User: The target is ribonuclease VapC from a Caldilineaceae bacterium.

Target sequence: MADSRICVDTDIVVDYLQGKHDAFINAILRFDACITSITLFELESVATLTTRQTQLLYQVYLAVNTLPFDDEAARHTARIMKEHRANERQLGLNDALVAGICVAAQVPLLTRKVRSFRYVEDLQVITPEDLAEI

Starting antibody Fv, numbered sequentially along each chain: VH: EVQLVESGGNLVQPGGSLRLSCEVSGFTLSDSFMSWVRQAPGQGLEWLSIINDTDFIYYAESVKDRFTISRPDSKNTLYLQMNSLRAEDTGTYFCARIEKDGRDRKMVWGQGTTVTVSS VL: DIQMTQSPSSLSASVGDRVTITCQASQDVLNFLNWYQQKPGKAPKLLIYGASRLQTGVSSKFSGSGSGTHFTLTISSLQPEDIATYYCQQLFNPPLSFGGGTKVEIK

The predicted pose of the binder on its target:
């Protein structure tokens, strides 16, 4: 359905800004594309952008909606982090926050970082390759 | 009840400056994508500038370095500071909000304020 | 930057005629394309957004189609209240450029 949501991870947006366009374009063509507020933070933490990079980043911001880090996302992030610590599994803080947001919103995550998220049982992970076959 | 009301349009000499205001109601200005658009008399629409919800700004080349979009935190007002005005800057200036809903991008317009740059 | 080429620049048609206006983008803008109606002395009024979606409160005589680089606005039965200038705008990549406009008149 044209209105199904997909959340685009930071790595996919960075690929887009660096000229690898297909995954991001496919996401916004086929879905109601989102980014997390964590991805927003990561993108805006870059100290200097070229004029072209600024234009492309604006295109991203116009094309997507931003999923918030709210109370439900915080609860899911905490649960995910506790589960990973209990099983001696690693998940970086920013990835845990992204996962918590996507779980709370019930939105699959488009990312190349399949291994990072493999133990988040209630998160659907989609790769660029998966997206191309749909 | 989204409302955008522009003001500050006036007659000004070339090389002069003018500040336009856009007072908003019915939405949170600081959380919004806001734009200025102008229309010279008898001419088409020209997009000028955008500011997003984190104060990320982009300008059209025709006004870059002369115009400044801003929205001070303590006010429900968007501003356009226009410096080094030229005759070609004459026109009606519209304040606009870009509403984002799912995949939809709508532009909601104010009524406009008229700027005349003439000797 | 993305250029929007709108045609025709003006047209004259009879009451009841089907009118079609086209808009061509110099680069792919996906479905991020809006259509506006503007009457003299007024702000533009949104008719169509997302290339084909009708704005709430707008007559169903207006319809939009297309995607990518080629878009059309159709008025199914032209009436005197439809005398206006019509504009397309892409909202994909800043500058969020407009077409040059199409002035519609009654014969």
């Amino acid at each position: 359905m044209a209105d199904s949501r997909i959340c685009v991870d930071t790595d996919i947006v960075v690929d887009y800004l660096q000229g690898k366009h297909d995954a991001f374009i496919n996401a916004i063509l086929r879905f109601d594309a989102c980014i997390t507020s964590i991805t927003l933070f990561e993108l805006e933490s870059v100290a200097t952008l070229t004029t072209r990079q600024t234009q492309l980043l604006y295109q991203v911001y116009l094309a997507v909606n931003t999923l918030p880090f709210d109370d439900e996302a915080a609860r899911h992030t905490a649960r995910i982090m506790k589960e990973h610590r209990a099983n001696e599994r690693q998940l970086g803080l920013n990835d845990a926050l992204v996962a918590g947001i996507c779980v709370a919103a019930q939105v699959p995550l488009l990312t190349r970082k399949v291994r990072s998220f493999r133990y988040v049982e209630d998160l659907q992970v989609i790769t660029p390759e998966d997206l191309a076959e749909i | 009840e989204v409302q955008l009301v522009e003001s500050g349009g006036n007659l000004v000499q070339p090389g002069g400056s003018l500040r336009l205001s856009c007072e908003v109601s019915g939405f949170t200005l600081s959380d919004s994508f806001m734009s200025w658009v102008r229309q010279a008399p008898g001419q088409g629409l020209e997009w000028l500038s955008i500011i997003n919800d984190t104060d990320f700004i982009y300008y059209a080349e025709s006004v870059k370095d002369r115009f400044t979009i801003s929205r001070p935190d303590s006010k429900n007002t968007l501003y356009l500071q226009m410096n080094s005005l030229r005759a070609e800057d004459t026109g009606t200036y519209f304040c606009a909000r870009i509403e984002k809903d799912g995949r939809d991008r709508k532009m909601v317009w104010g009524q406009g304020t008229t700027v005349t740059v003439s000797s | 930057d993305i250029q929007m080429t709108q045609s025709p620049s003006s047209l004259s048609a009879s009451v009841g005629d089907r009118v079609t206006i086209t808009c061509q983008a110099s680069q792919d803008v996906l479905n991020f394309l809006n259509w506006y109606q503007q009457k003299p002395g007024k702000a533009p009024k949104l008719l169509i957004y997302g290339a084909s979606r009708l704005q709430t409160g707008v007559s169903s005589k207006f319809s939009g189609s297309g995607s990518g680089t080629h878009f059309t606005l159709t008025i199914s039965s032209l009436q005197p209240e439809d005398i206006a200038t019509y504009y397309c705008q892409q909202l994909f990549n800043p500058p969020l450029s407009f077409g040059g406009g199409t002035k519609v008149e009654i014969k």

Expert: All structures and binding effects here are a prediction model's presumably reasonable guesses, not measurements.

User: The first step combines VH F56K and R103V. What happens?

Expert: VH Phe56 lies against target Thr54, Leu57, Tyr58 and Tyr61, while VH Arg103 hydrogen-bonds to the backbone of target Ile28 and Leu29. The pair brings a large predicted loss. No reliable pose emerges, perhaps because lysine puts charge on a largely nonpolar patch and valine cannot replace arginine's bonds.

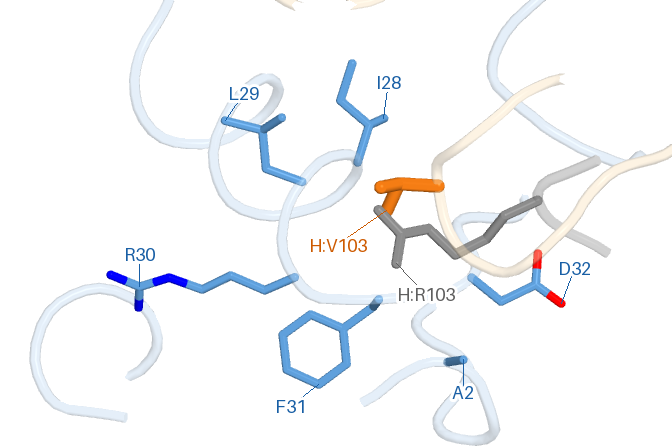
VH R103V, old side chain gray and new orange, with target residues including Ile28, Leu29 and Phe31 in blue. These views use one predicted model apiece and draw its polar contacts as dashes; the description keeps to bonds found in a majority of the models.

User: What about VH F56M with Y58M?

Expert: VH Phe56 covers that patch, and VH Tyr58 touches target Gln55 and Tyr58, hydrogen-bonding to the glutamine. This variant ranks higher and becomes the parent sequence. Both methionines keep the packing, though the bond to target Gln55 goes. Flexible nonpolar chains may fit more comfortably, but neither swap can be credited alone.

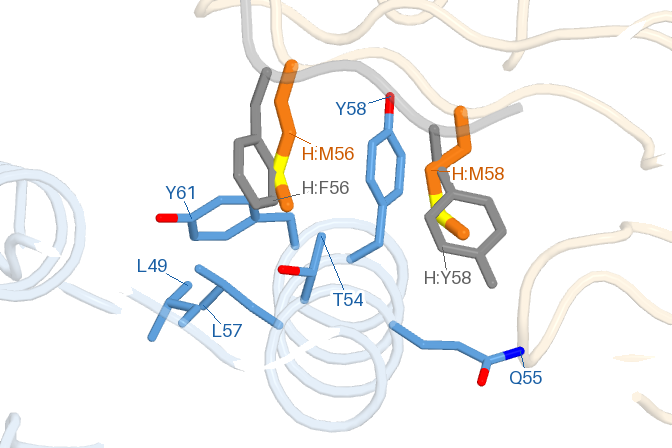
VH F56M and Y58M beside target Thr54, Gln55, Leu57, Tyr58 and Tyr61.

User: And VH I50K with R105W?

Expert: VH Ile50 rests on target Tyr58, and VH Arg105 bonds to the backbone of target Leu62 and Ala63. These swaps are predicted to weaken binding greatly. The antibody cannot be placed with confidence; a buried charge or an oversized ring could be responsible.

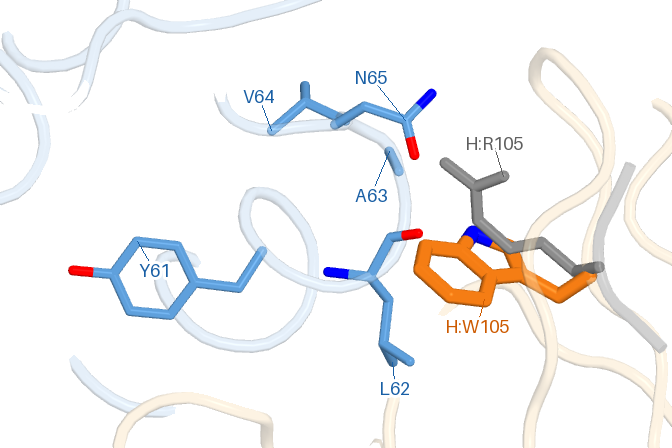
VH R105W laid onto the parent's pose, near target Leu62 and Ala63.

User: How do VH R105L and VL N93D fare?

Expert: VH Arg105 makes those backbone bonds, while VL Asn93 touches target Gln55 and hydrogen-bonds to target Gln59. The result is a predicted gain, and both swaps join the parent sequence. VH Leu105 settles against target Leu62, and VL Asp93 keeps the hydrogen bond while adding a salt bridge to target Arg52. Either the nonpolar contact or the charge pairing may help.

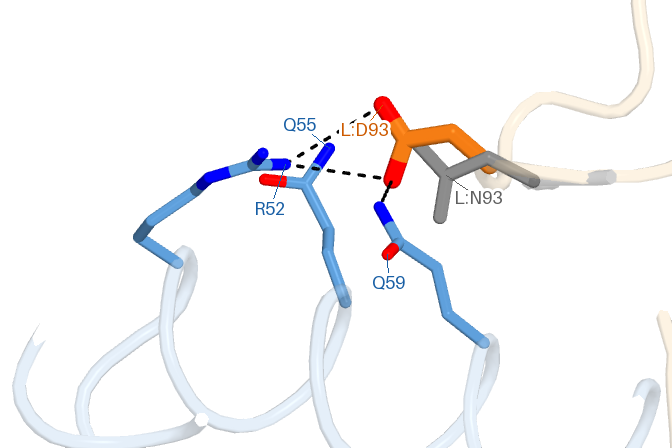
VL N93D with target Arg52, Gln55 and Gln59.

User: What do VH I98V and VL P95H do?

Expert: VH Ile98 contacts target Leu62, and VL Pro95 only grazes target Gln55. The variant ranks lower than the parent sequence. VL His95 stays peripheral, VH Val98 hardly reaches the leucine, and VH Thr54 loses its bond to target Glu44. Removing a methyl group plausibly loosens the packing.

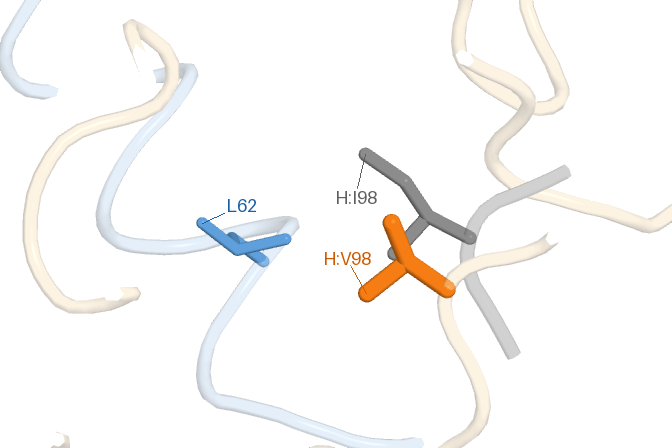
VH I98V next to target Leu62.

User: Suppose VH I98V comes with VH F33L instead?

Expert: VH Phe33 spans target Tyr58, Tyr61 and Leu62, sharing the last with VH Ile98. This design is expected to be a weaker binder. Both replacements merely brush the target, suggesting that smaller side chains leave this nonpolar surface poorly covered.

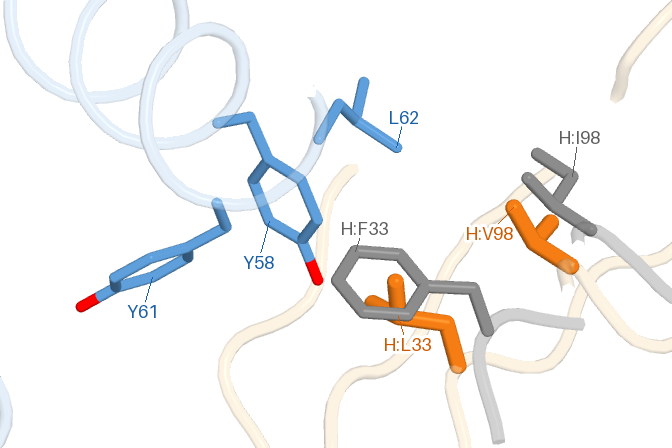
VH F33L and I98V facing target Tyr58, Tyr61 and Leu62.

User: What follows from VH G102P and VL P94R?

Expert: The backbone of VH Gly102 bonds to target Asn65. VL Pro94 makes a backbone bond to target Gln55 and leans on target Tyr58. The predicted loss is large, with no dependable pose. Proline may restrict the VH loop, while arginine may crowd the tyrosine.

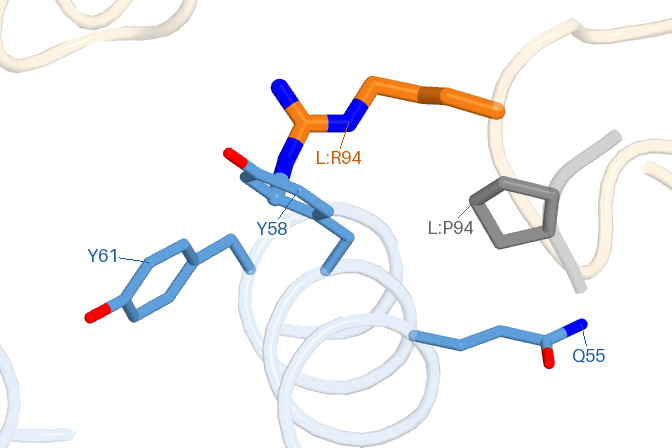
VL P94R near target Gln55, Tyr58 and Tyr61.

User: How about VH I50L and I57M?

Expert: VH Ile50 presses against target Tyr58, which VH Ile57 only skims. The pair is predicted to diminish binding sharply. VH Leu50 still meets the ring and VH Met57 has no steady contact, but VH Asn52, Met56 and Gly102 lose their backbone bonds to the target. Even conservative changes in shape may displace neighboring backbone.

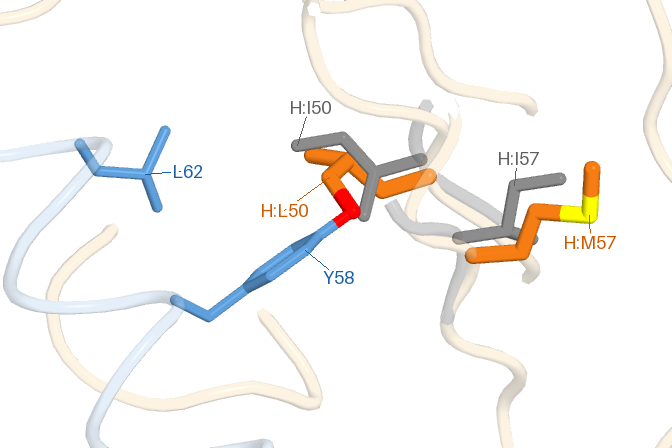
VH I50L and I57M with target Tyr58 and Leu62.

User: And VH I50P with L105S?

Expert: VH Ile50 and Leu105 sit against target Tyr58 and Leu62, respectively. This step ranks far lower. VH Pro50 retains contact, VH Ser105 scarcely reaches the leucine, and the same three backbone bonds vanish despite new contacts elsewhere. Proline may distort the strand, and serine offers little nonpolar surface.

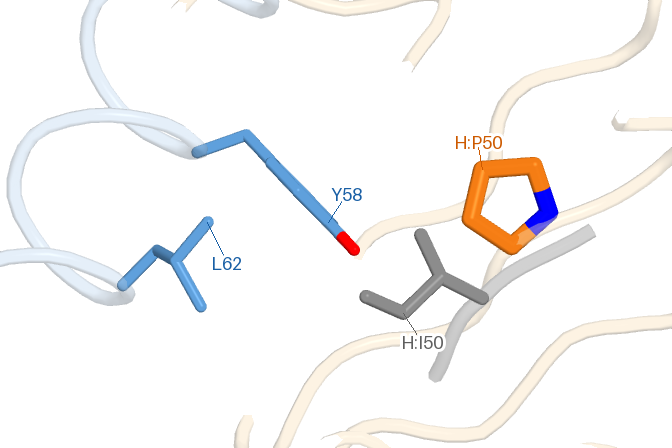
VH I50P beside target Tyr58 and Leu62.

User: What is predicted for VH F33V and L105F?

Expert: VH Phe33 and Leu105 both touch target Leu62, with the phenylalanine also reaching target Tyr58 and Tyr61. A much weaker binder is expected. The pose is too uncertain to read contacts from, but valine may be too small at one site and phenylalanine too bulky at the other.

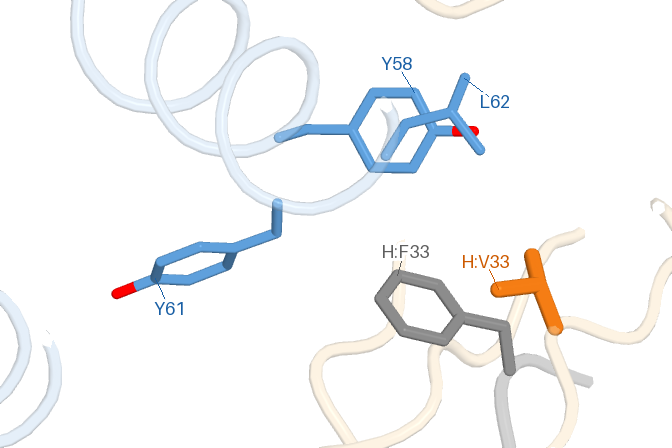
VH F33V opposite target Tyr58, Tyr61 and Leu62.

User: Where does VH I50R with VL P94F land?

Expert: VH Ile50 and VL Pro94 both contact target Tyr58. Swapping them gives a large predicted loss and no trustworthy pose. The space around that ring probably cannot take two larger side chains, one of them charged.

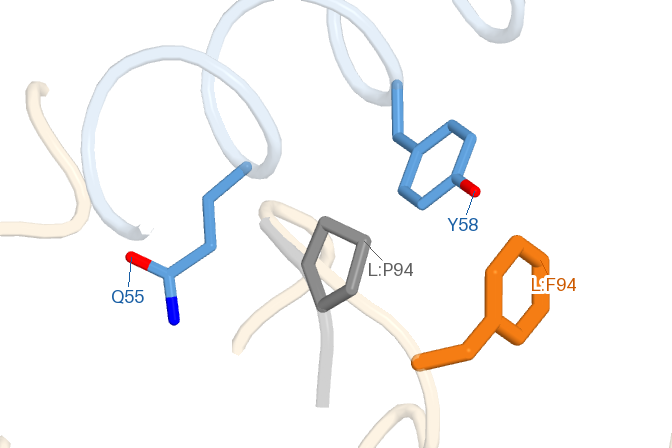
VL P94F with target Gln55 and Tyr58.

User: What about VH T54A and G102Q?

Expert: VH Thr54 hydrogen-bonds to target Glu44, and the VH Gly102 backbone to target Asn65. The swaps are predicted to weaken binding. VH Gln102 preserves its backbone bond, but VH Ala54 only touches the glutamate, and VH Arg103 loses its bond to target Leu29. The missing hydroxyl is a plausible contributor.

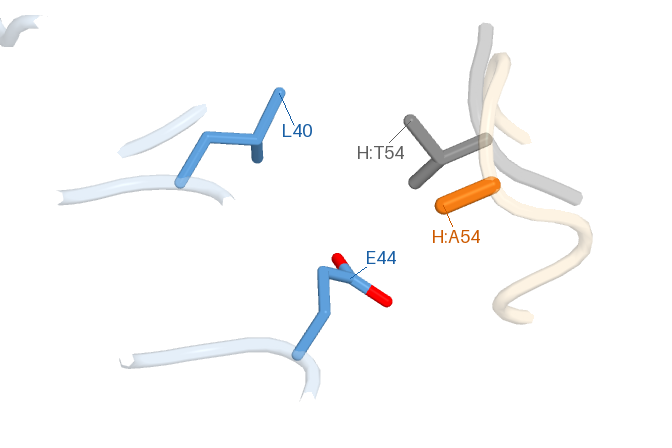
VH T54A near target Leu40 and Glu44.

User: How does VH N52D with M56F compare?

Expert: VH Asn52 and Met56 each lie against target Tyr58 and make a backbone bond to it. The variant ranks far lower, without a credible pose. Since the starting design accommodates VH Phe56, suspicion falls on the new negative charge beside the ring, though that swap is not tested alone.

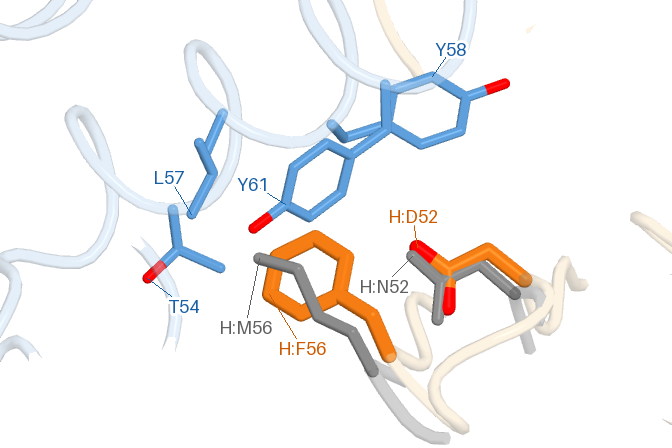
VH N52D and M56F among target Thr54, Leu57, Tyr58 and Tyr61.

User: And VH F33K with R103W?

Expert: VH Phe33 covers target Tyr58, Tyr61 and Leu62. In the parent sequence, VH Arg103 forms a salt bridge with target Asp3 and bonds to the backbone of target Leu29 and Phe31. Binding is predicted to diminish greatly. The pose shifts: VH Lys33 bonds to the backbone of target Tyr61 and Val64, and VH Trp103 lies along target Leu29 to Phe31. VH Ile50 and Asn52 let go of target Tyr58, which the new contacts apparently cannot offset.

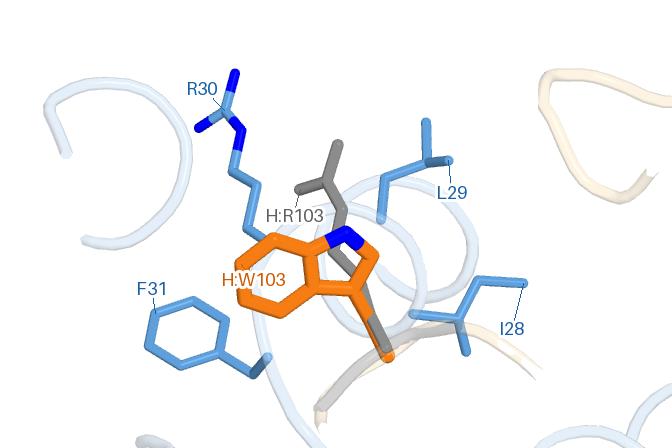
VH R103W by target Leu29, Arg30 and Phe31, with the old binder laid onto the new pose.

User: What happens with VH F33L and I50T?

Expert: VH Phe33 and Ile50 both help enclose target Tyr58. This step is a large predicted loss. VH Thr50 keeps contact and adds a backbone bond to the tyrosine, but VH Leu33 just grazes target Leu62. Reduced nonpolar coverage seems to outweigh the added bond.

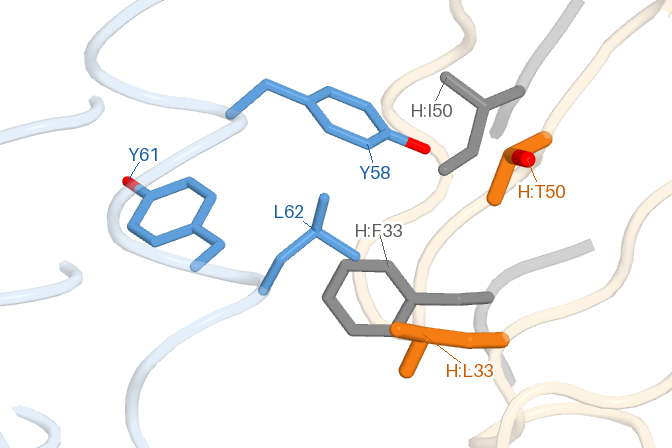
VH F33L and I50T alongside target Tyr58, Tyr61 and Leu62.

User: What do VL L91Y and F92A bring?

Expert: VL Leu91 lightly touches target Leu62, and VL Phe92 rests against target Gln59. The design is expected to be a far weaker binder, and its placement is unreliable. Those modest contacts do not explain so large an effect; the loop's shape may change.

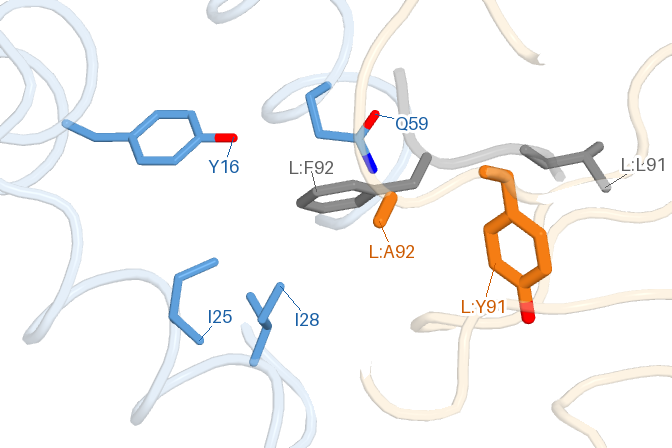
VL L91Y and F92A with target Tyr16, Ile25, Ile28 and Gln59.

User: How about VH I51L and M58I?

Expert: VH Ile51 hardly meets target Tyr58, while VH Met58 contacts target Thr54, Gln55 and Tyr58. Predicted binding is essentially unchanged, so the parent sequence stays. Both replacements reproduce the old contacts, suggesting some freedom in nonpolar shape here.

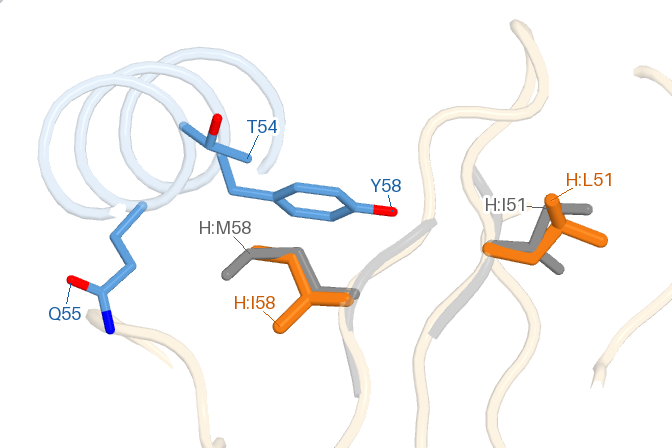
VH I51L and M58I near target Thr54, Gln55 and Tyr58.

User: Which design ranks highest overall?

Expert: It carries VH F56M, Y58M and R105L with VL N93D, and is expected to be a stronger binder than the start, with a confidently modelled interface.

Final sequence: VH: EVQLVESGGNLVQPGGSLRLSCEVSGFTLSDSFMSWVRQAPGQGLEWLSIINDTDMIMYAESVKDRFTISRPDSKNTLYLQMNSLRAEDTGTYFCARIEKDGRDLKMVWGQGTTVTVSS VL: DIQMTQSPSSLSASVGDRVTITCQASQDVLNFLNWYQQKPGKAPKLLIYGASRLQTGVSSKFSGSGSGTHFTLTISSLQPEDIATYYCQQLFDPPLSFGGGTKVEIK

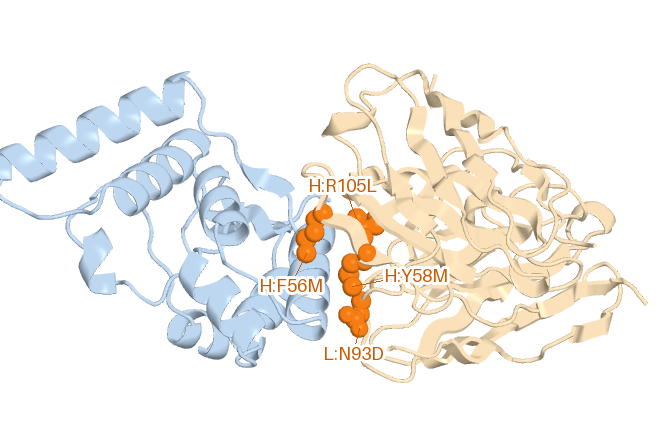
The whole final complex, target pale blue and binder pale orange, with side chains that differ from the start as orange spheres.

User: What does this target want from a binder?

Expert: The predictions favor a snug, mostly nonpolar fit over the target helix bearing Tyr58, Tyr61 and Leu62. That means an aromatic ring at VH Phe33, isoleucine's shape at VH Ile50 and Ile98, neutral VH Asn52, compact VL Pro94, and medium-sized nonpolar chains at VH Met56, Leu105 and Met58, where isoleucine also serves.

Around that core, they favor polar partners: VL Asp93 for target Arg52 and Gln59, VH Thr54 for target Glu44, and VH Arg103 for target Asp3 and nearby backbone. VH Lys100 and Gly102 add hydrogen bonds near the helix's end.

Because the swaps come in pairs, individual preferences remain inferences. Still, the predictions favor keeping new charges out of the core, neither shrinking nor overfilling it, and avoiding new prolines that could disturb its backbone hydrogen bonds.